# Mutating a nanobody against a bacterial CSD domain-containing protein

The target is a CSD domain-containing protein from bacteria.

Target sequence: MATGTITRIVKDRGFGFIQPEGATQEVFFHKSALESGSFDELAEGGTVEFDTEPDPRQPERSRAVRVRPRS

Starting nanobody binder, numbered sequentially along the chain: QVQLQESGGGLVQAGGSLRLSCAVSGSIFGINTVGWYRQAPGKQREFVASILSNGRTIYRDSVKGRFTISRDNAKNTVYLQMNSLKPEDTAVYYCNAKERYDDSPEPSIQYWGQGTQVTVSS

Folding the sequences together gives this model.
């Protein structure tokens, strides 16, 4: 489990990016990865907990799964 | 194509302050995020703070309230003001710039500086 901060939300397309505290690369997440809360209520600057898994289409990259807002 | 030059590191007593500077040059029109990461010996490089092109600032929890990131657009320079420094802030601090052309799901291209050492003695 990791902690990060939402750096971008693309509401029209249903995805965003998280800056993990313990890594350098931003991590993509799709709204379907959200375990709690509403995607429409997410804000850039908000803190989240999440896991990462390999991106099935680009295995050298990961994506966020089980995303949970902390506030 | 993008060059980052850090300065301002050094040795400081706990409780003291330092200001880091990152001069950004080259093909900067696509840069949408400039920020700071740090790496202590034997640890992974970790996020510290960033400033987005829209002016929003993001901080890791452990530095919030102590560190302030800011930008001088006329000089293309980003600053990290570090106050109330603790020994656990000791690390090499790296400037990072991220390039993103649009709202695509693809990861940003990253650029790194060479790093500047910050040492906080107790």
């Amino acid at each position: 489990m990791a902690t990060g901060t939402i750096t971008r939300i693309v509401k029209d397309r249903g995805f965003g990016f998280i800056q993990p505290e313990g890594a350098t690369q931003e991590v993509f997440f799709h709204k379907s990865a959200l375990e709690s809360g509403s995607f429409d209520e997410l804000a850039e600057g908000g803190t989240v907990e999440f896991d990462t898994e390999p991106d099935p289409r680009q295995p050298e990259r990961s994506r966020a799964v089980r995303v949970r807002p902390r506030s | 194509q993008v060059q980052l030059q850090e300065s301002g590191g050094g040795l400081v007593q706990a409780g003291g302050s330092l200001r880091l500077s990152c001069a950004v040059s080259g093909s900067i029109f696509g840069i949408n995020t400039v920020g700071w990461y740090r790496q202590a010996p034997g640890k992974q490089r970790e996020f510290v703070a960033s400033i987005l092109s829209n002016g929003r600032t993001i901080y890791r929890d452990s530095v919030k309230g102590r560190f302030t990131i800011s930008r001088d657009n006329a000089k293309n320079t980003v600053y990290l003001q570090m106050n109330s420094l603790k020994p656990e802030d000791t690390a090499v601090y790296y400037c990072n710039a991220k390039e993103r052309y649009d709202d695509s799901p693809e990861p940003s291209i990253q650029y790194w500086g060479q790093g500047t050492q910050v040492t906080v003695s107790s």

Every structure and outcome here is computed rather than measured, with each effect judged by comparing predicted interfaces.

## Design 1: T33I and S108P

Is the binder with T33I in CDR1 and S108P in CDR3 better than the start, worse, or tied?

Result: Far worse, by prediction. Binder Thr33 has no steady target contact, while Ser108 hydrogen-bonds to target Glu26. Proline lacks the hydroxyl for that bond, but the mutant cannot be placed reliably, and neither mutation can be blamed alone. The starting design remains the current lead.

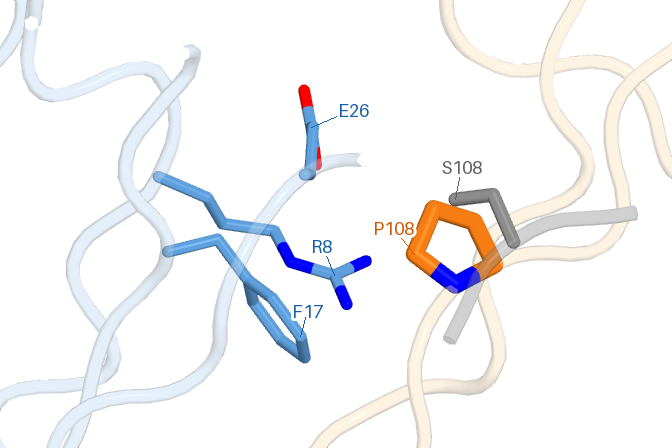
S108P near target Arg8, Phe17 and Glu26, with the old side chain gray, the new one orange and target residues blue. Dashes in these pictures mark polar contacts in a single prediction; some don't hold up in repeat predictions, and the text doesn't count them.

## Design 2: R56K

Does R56K, in CDR2, damage the interface?

Result: Yes, predicted binding suffers. Binder Arg56 lies against target Glu44, forms a salt bridge with it and hydrogen-bonds to its backbone. Lysine keeps the charge, so charge alone is apparently insufficient here, although no trustworthy pose shows what the lysine does. The mutation is dropped.

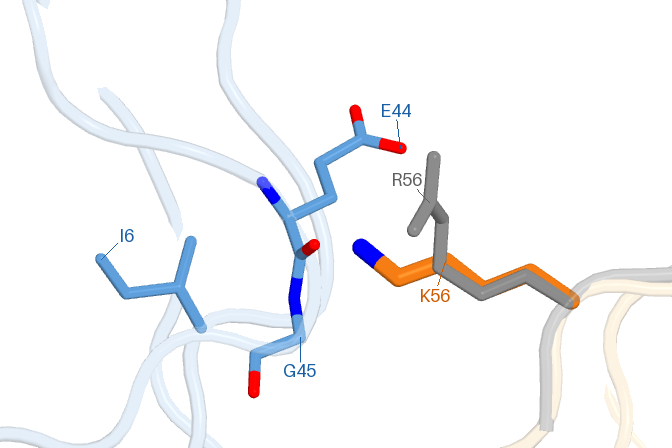
R56K laid onto the earlier design's pose, near target Ile6, Glu44 and Gly45.

## Design 3: I28V, R56I and R100Y

Suppose a colleague expects I28V, R56I and R100Y, one in each CDR, to weaken binding. Do you agree?

Result: No, this design is predicted to bind more strongly. Binder Arg100 pairs with target Glu26 but also sits near the positive target Arg8. Tyr100 packs against both and hydrogen-bonds to Glu26, plausibly relieving repulsion while keeping a polar link.

Binder Ile56 retains only packing with target Glu44, which gains a hydrogen bond from binder Asn54, and binder Leu52 now meets target Thr7. Binder position 28 has no steady contact either way. The binder gives up Asp103's salt bridge to target Arg8 and Ser108's bond to target Glu26. Credit cannot be divided, and all three mutations enter the current lead.

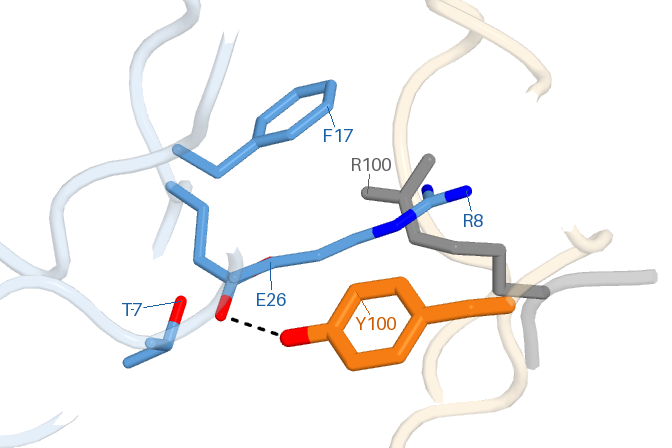
R100Y among target Thr7, Arg8, Phe17 and Glu26.

## Design 4: P105W

How would you label P105W, in CDR3: better, worse or a tie?

Result: A predicted tie. Binder Pro105 rests on target Phe15 and Phe28. Tryptophan does too, adding a backbone hydrogen bond to target Arg61. This aromatic patch seems to accept either ring without rewarding extra size, and the current lead keeps proline.

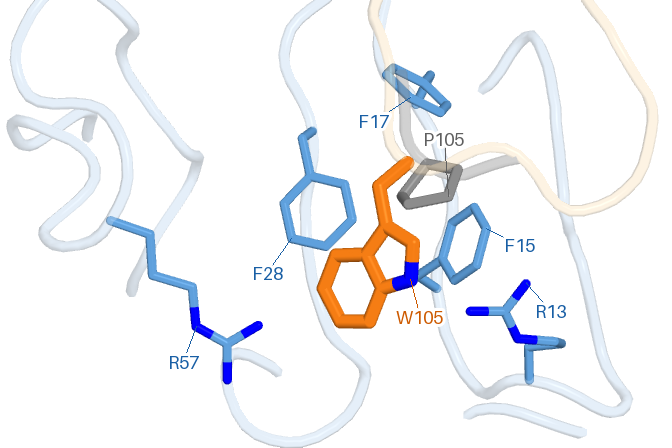
P105W beside target Phe15, Phe17 and Phe28.

## Design 5: I58Q

Would I58Q, in CDR2, harm the interface?

Result: Yes, modelled binding suffers greatly. Binder Ile58 packs against target Thr5, whose methyl group offers a small nonpolar surface. The more polar, flexible glutamine may cover it poorly, but the mutant's placement is too uncertain to tell. Isoleucine stays.

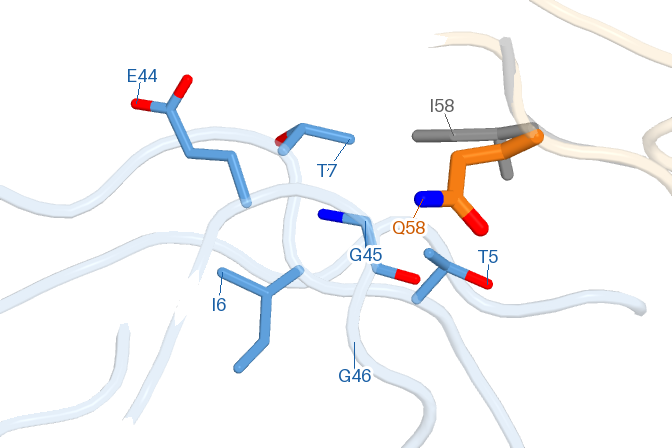
I58Q superimposed on the earlier design's pose, near target Thr5, Thr7 and Gly45.

## Design 6: D102Y, S104G and P107W

Is it true that D102Y, S104G and P107W, all in CDR3, make a poorer binder than the current lead?

Result: Yes, a far poorer one in the prediction. Binder Asp102 has no steady partner, Ser104 bonds through its backbone to target Arg8, and Pro107 leans on target Arg61. Adding glycine and removing proline could loosen the loop, but no dependable pose emerges to check this. None of these mutations is kept.

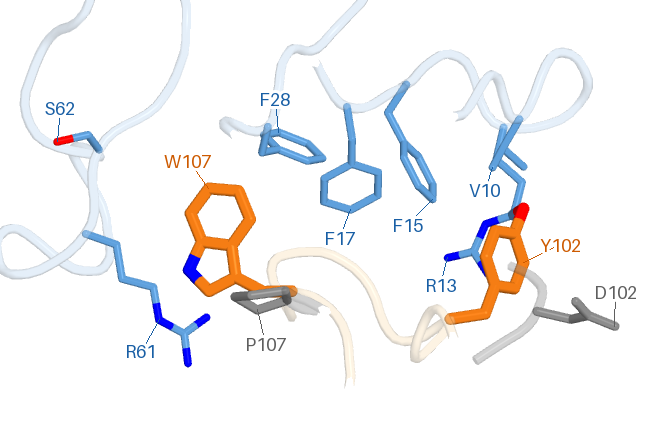
P107W and D102Y with target Arg13, Phe15, Phe28 and Arg61.

## Design 7: S108P

On the current lead, does S108P alone come out better, worse or level?

Result: Better, as computed. Binder Ser108 has already lost its hydrogen bond and only grazes target Glu26, so its hydroxyl is probably cheap to remove. Pro108 lightly brushes target Phe17 and Glu26 and may help by stiffening CDR3.

The binder shifts elsewhere too: Phe47's backbone bond moves from target Glu21 to Ala23, Arg45 trades packing for a backbone bond with target Thr24, and Ile58 reaches target Thr7. S108P is carried forward.

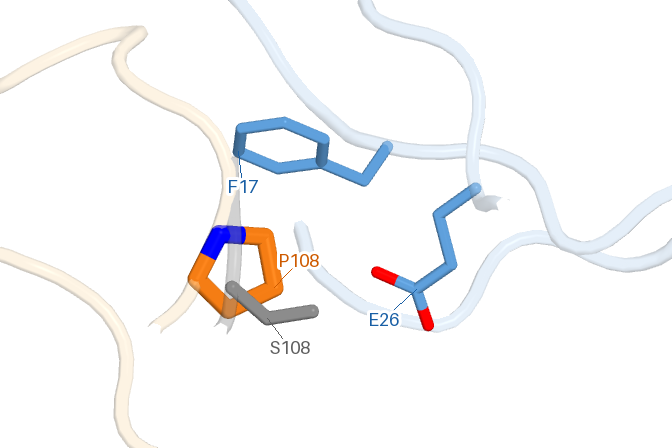
S108P next to target Phe17 and Glu26.

## Design 8: T33I and D103R

Do T33I in CDR1 and D103R in CDR3 hurt the interface?

Result: No, they are predicted to benefit binding. Binder Ile33 packs against target Thr7, where threonine had no steady contact. Binder Arg103 replaces aspartate's packing against target Arg13 with a salt bridge to target Asp12, though Arg13's like charge is close. Binder Asp61 also gains a salt bridge to target Arg70.

Either mutation could be responsible, and both join the current lead. It now contains the pair that fared so badly in design 1, suggesting that their effect depends on the surrounding sequence.

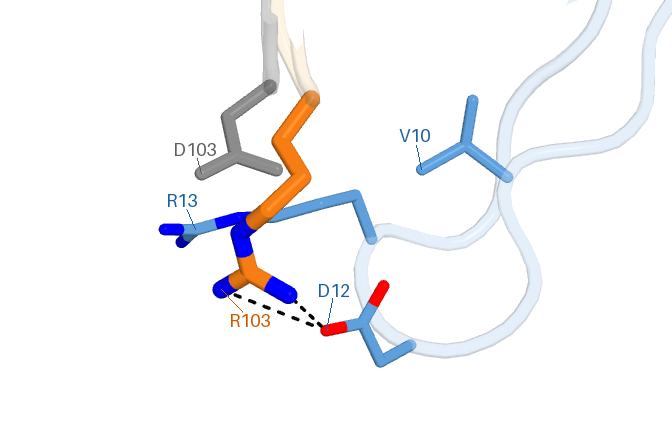
D103R near target Val10, Asp12 and Arg13.

## Design 9: N32I and R103K

A colleague thinks N32I in CDR1 with R103K in CDR3 weakens binding. Does the prediction agree?

Result: Yes, predicted binding is much weaker. Binder Asn32 skims target Arg8, whereas Ile32 has no steady contact. Binder Lys103 keeps the salt bridge to target Asp12 and packs against Asp12 and Arg13, so these local contacts hardly explain the drop. Farther away, the binder loses Ile56's packing with target Glu44, Ile58's with target Thr7, and Asp61's bridge to target Arg70. Both mutations are discarded.

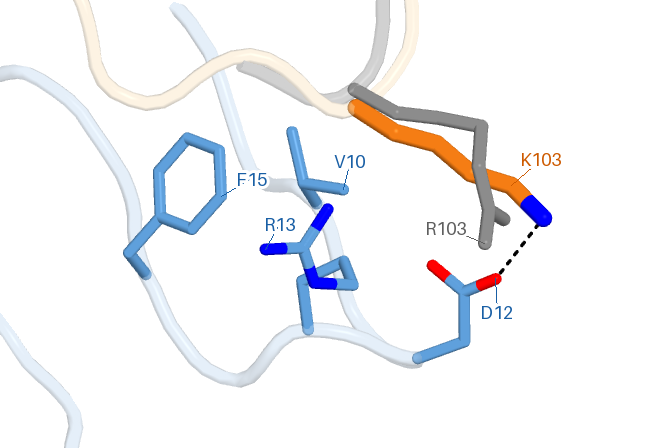
R103K alongside target Asp12, Arg13 and Phe15.

## Design 10: I58Q, Y101A and P105W

Where would you place I58Q combined with Y101A and P105W in CDR3: ahead of the current lead, behind or level?

Result: Far behind, in the prediction. Binder Ile58 covers target Thr5, Thr7 and Gly45; glutamine loses Thr7 while hydrogen-bonding to Gly45's backbone. Binder Ala101 forms a backbone bond to target Arg8, which tyrosine only grazed, and Trp105 stays on target Phe15 and Phe28. The new hydrogen bonds apparently cannot offset the losses, which include the framework's backbone bonds to target Ala23 and Thr24. The current lead stands.

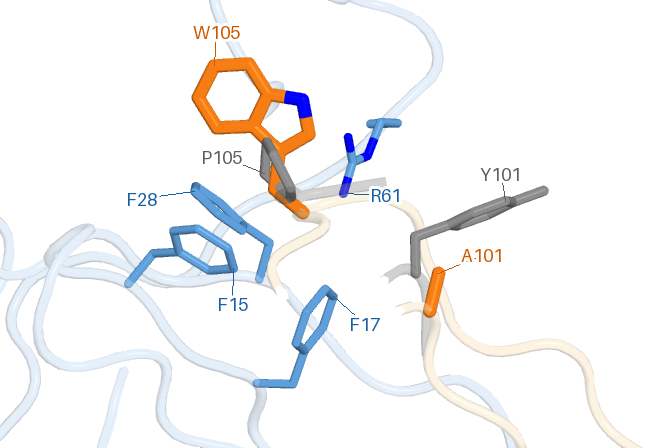
P105W and Y101A with target Phe15, Phe17, Phe28 and Arg61.

## Design 11: P108I

Can you tell whether P108I, in CDR3, damages the interface?

Result: It does, severely, according to the prediction. In the current lead, binder Pro108 sits against target Phe17, while the isoleucine mutant finds no convincing pose. Both residues are nonpolar, so proline's compact shape or backbone constraint probably matters more than hydrophobicity. Proline is retained.

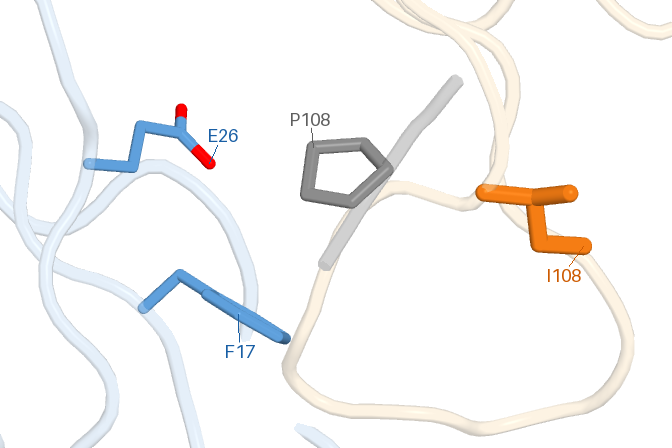
P108I laid onto the earlier design's pose, beside target Phe17 and Glu26.

## Design 12: F29S, I58Q and P105W

Someone suggests that F29S in CDR1, together with I58Q and P105W, lowers affinity. Is that so?

Result: Yes, predicted affinity falls. Binder position 29 has no steady contact before or after. Binder Gln58 again exchanges packing with target Thr7 for a bond to target Gly45's backbone, and Trp105 adds a backbone bond to target Arg61. Binder Phe47 slips back from target Ala23 to Glu21. Given the single mutants, I58Q is the likeliest cause. Nothing is carried forward.

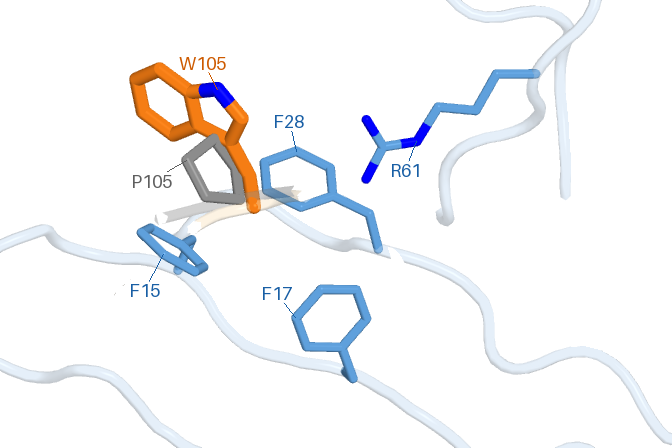
P105W among target Phe15, Phe17, Phe28 and Arg61.

## Design 13: N54S, I58Q and P105W

Which label fits N54S in CDR2 combined with I58Q and P105W: better, worse or tie?

Result: Worse, by a large predicted margin. Binder Ser54 loses asparagine's faint contact with target Glu44. Binder Gln58 hydrogen-bonds to target Thr5 and the backbone of Ile6, but again leaves Thr7. Binder Trp105 extends its packing to the target's own Gln58 and Arg61. Added contacts evidently need not improve a design, and the current lead is unchanged.

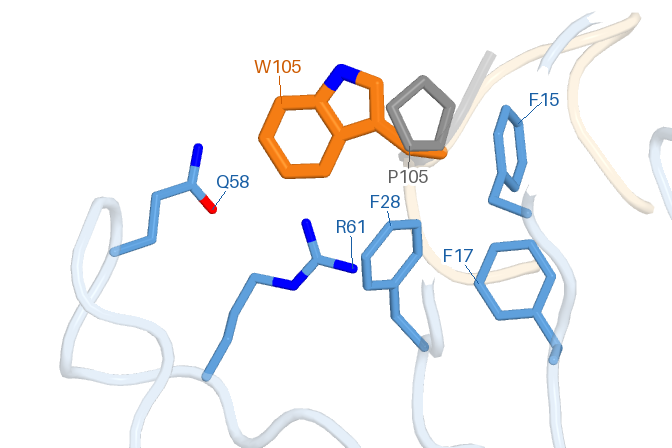
P105W with target Phe15, Phe28, Gln58 and Arg61.

## Design 14: Y100H and R103D

Does the interface suffer when CDR3 takes Y100H and R103D?

Result: Yes, computed binding drops sharply. Binder Tyr100 hydrogen-bonds to target Thr7 and Glu26 and packs against target Arg8, Phe17 and Glu26. The shorter histidine loses the Thr7 bond and the Glu26 packing. Binder Asp103 makes a backbone bond to target Arg13 but cannot form a salt bridge with the likewise negative target Asp12. Either change could matter, and neither is kept.

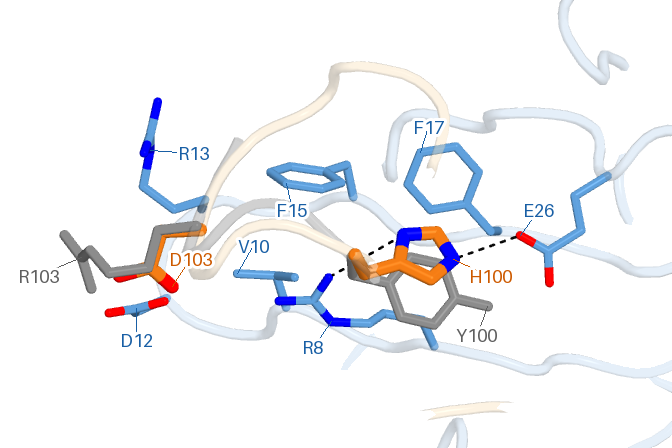
Y100H and R103D near target Arg8, Asp12, Arg13, Phe17 and Glu26.

## Design 15: N54S and P105W

Would you side with a colleague who expects poorer binding from N54S with P105W?

Result: No, predicted binding is comparable. Binder Ser54 gives up a glancing contact with target Glu44, and Trp105 keeps the packing against target Phe15 and Phe28. Binder Asp61 loses its bridge to target Arg70, which therefore seems dispensable. Design 13 differs only by I58Q, which ties its large loss to that glutamine. The current lead stays.

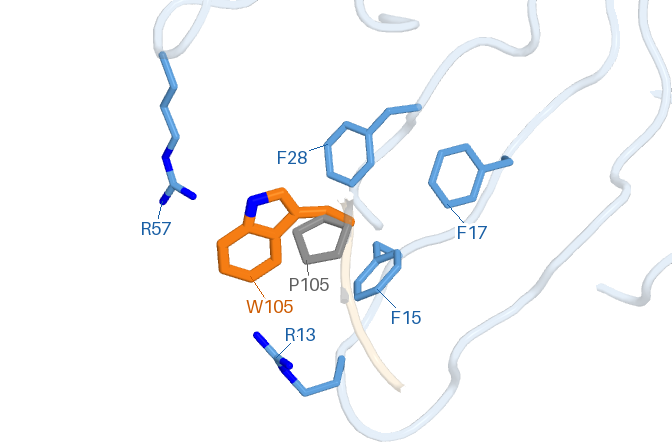
P105W near target Arg13, Phe15, Phe17 and Phe28.

## Design 16: I58Q and Y101A

Is I58Q with Y101A a gain, a loss or a tie?

Result: A large predicted loss. Binder Gln58 packs against and hydrogen-bonds to target Thr5 but no longer covers Thr7 or Gly45. Binder Ala101, like tyrosine, scarcely reaches target Arg8. Although binder Lys98 gains a salt bridge to target Glu26, framework Tyr37 and Phe47 lose their packing with target Gln19. This fits glutamine being unsuitable at 58, while Y101A's own effect remains unknown. Neither is adopted.

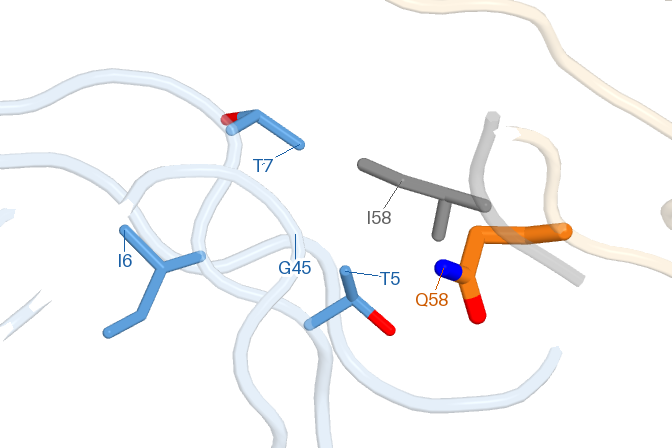
I58Q beside target Thr5, Ile6, Thr7 and Gly45.

## Design 17: L52G

Would you expect L52G, in CDR2, to impair the interface?

Result: Yes, modelled binding suffers. Binder Leu52 rests against target Glu44, and glycine has no side chain to take its place. Binder Phe47 also loses its backbone bond to target Ala23. Lost packing and a looser loop are both plausible causes. Leucine stays.

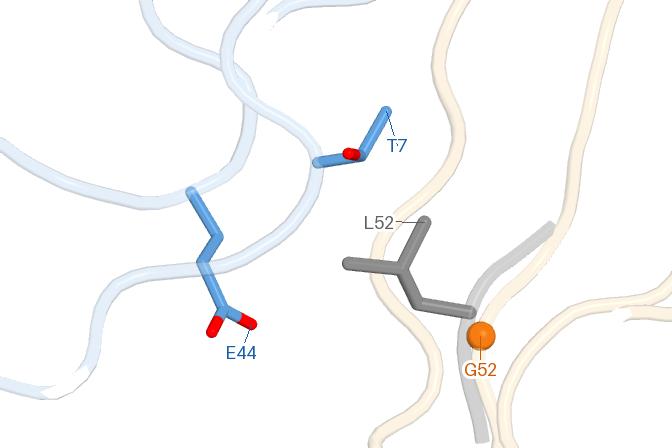
L52G with target Thr7 and Glu44.

## Design 18: Y100W

Does Y100W, in CDR3, bind more poorly than the current lead, as a colleague believes?

Result: Yes, it is predicted to bind far more poorly. Binder Trp100 keeps only the packing against target Arg8, losing tyrosine's contacts with target Thr7, Phe17 and Glu26. The framework's backbone bonds to target Ala23 and Thr24 also disappear. Together with the histidine design, this suggests that the site favors tyrosine's particular reach and hydroxyl over aromatic rings in general. Tyrosine is retained.

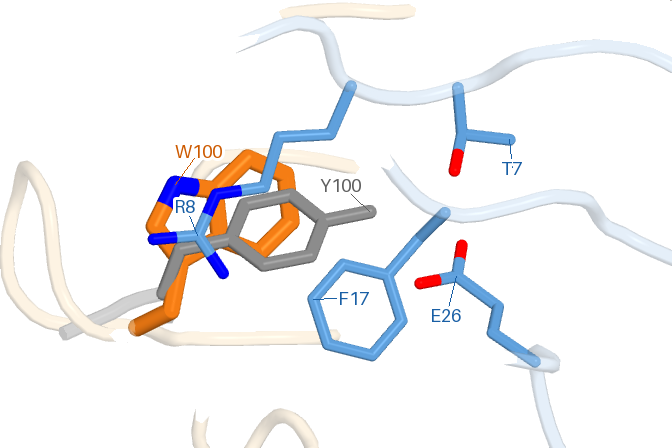
Y100W among target Thr7, Arg8, Phe17 and Glu26.

## What does this target want from a binder?

The best overall is design 8, which carries I28V, T33I, R56I, R100Y, D103R and S108P. It has a confidently modelled interface and is predicted to bind far better than the start.

Its sequence: QVQLQESGGGLVQAGGSLRLSCAVSGSVFGINIVGWYRQAPGKQREFVASILSNGITIYRDSVKGRFTISRDNAKNTVYLQMNSLKPEDTAVYYCNAKEYYDRSPEPPIQYWGQGTQVTVSS

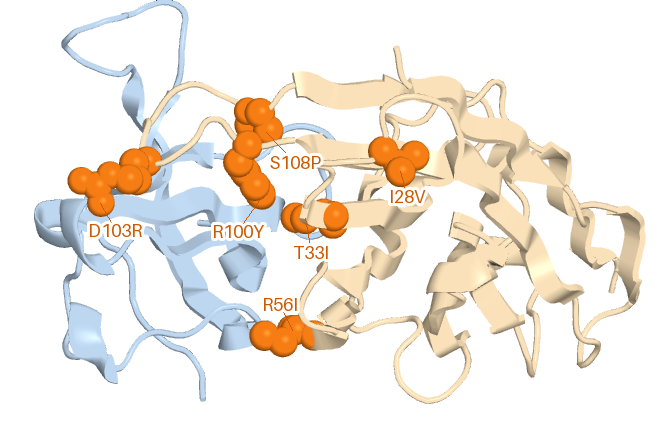
The whole final complex, with the target pale blue, the binder pale orange and side chains that differ from the start as orange spheres.

In CDR3, the predictions favor tyrosine at binder position 100, linking target Thr7 and Glu26 while lying against Arg8 and Phe17. In that setting they favor proline at 108, beside target Phe17. Either proline or tryptophan at 105 can cover target Phe15 and Phe28. Binder Arg103, facing target Asp12, and CDR1's Ile33, on target Thr7, are supported only as a pair.

In CDR2, they favor nonpolar packing: isoleucine at 58 across target Thr5, Thr7 and Gly45, and leucine at 52 against target Glu44. Binder Ile56 also meets Glu44, though its benefit is never isolated. Framework Tyr37, Arg45, Phe47, Arg60, Asp61 and Trp112 hold the target stretch from Gln19 to Thr24 through packing and hydrogen bonds, with no alternatives tested.

The predictions argue against glutamine at binder position 58, glycine at 52, tryptophan at 100, isoleucine at 108, and lysine in place of arginine at 56. They also disfavor N32I with R103K, Y100H with R103D, and the combination of D102Y, S104G and P107W. Overall, they favor keeping well-fitted packing over trading it for an extra hydrogen bond.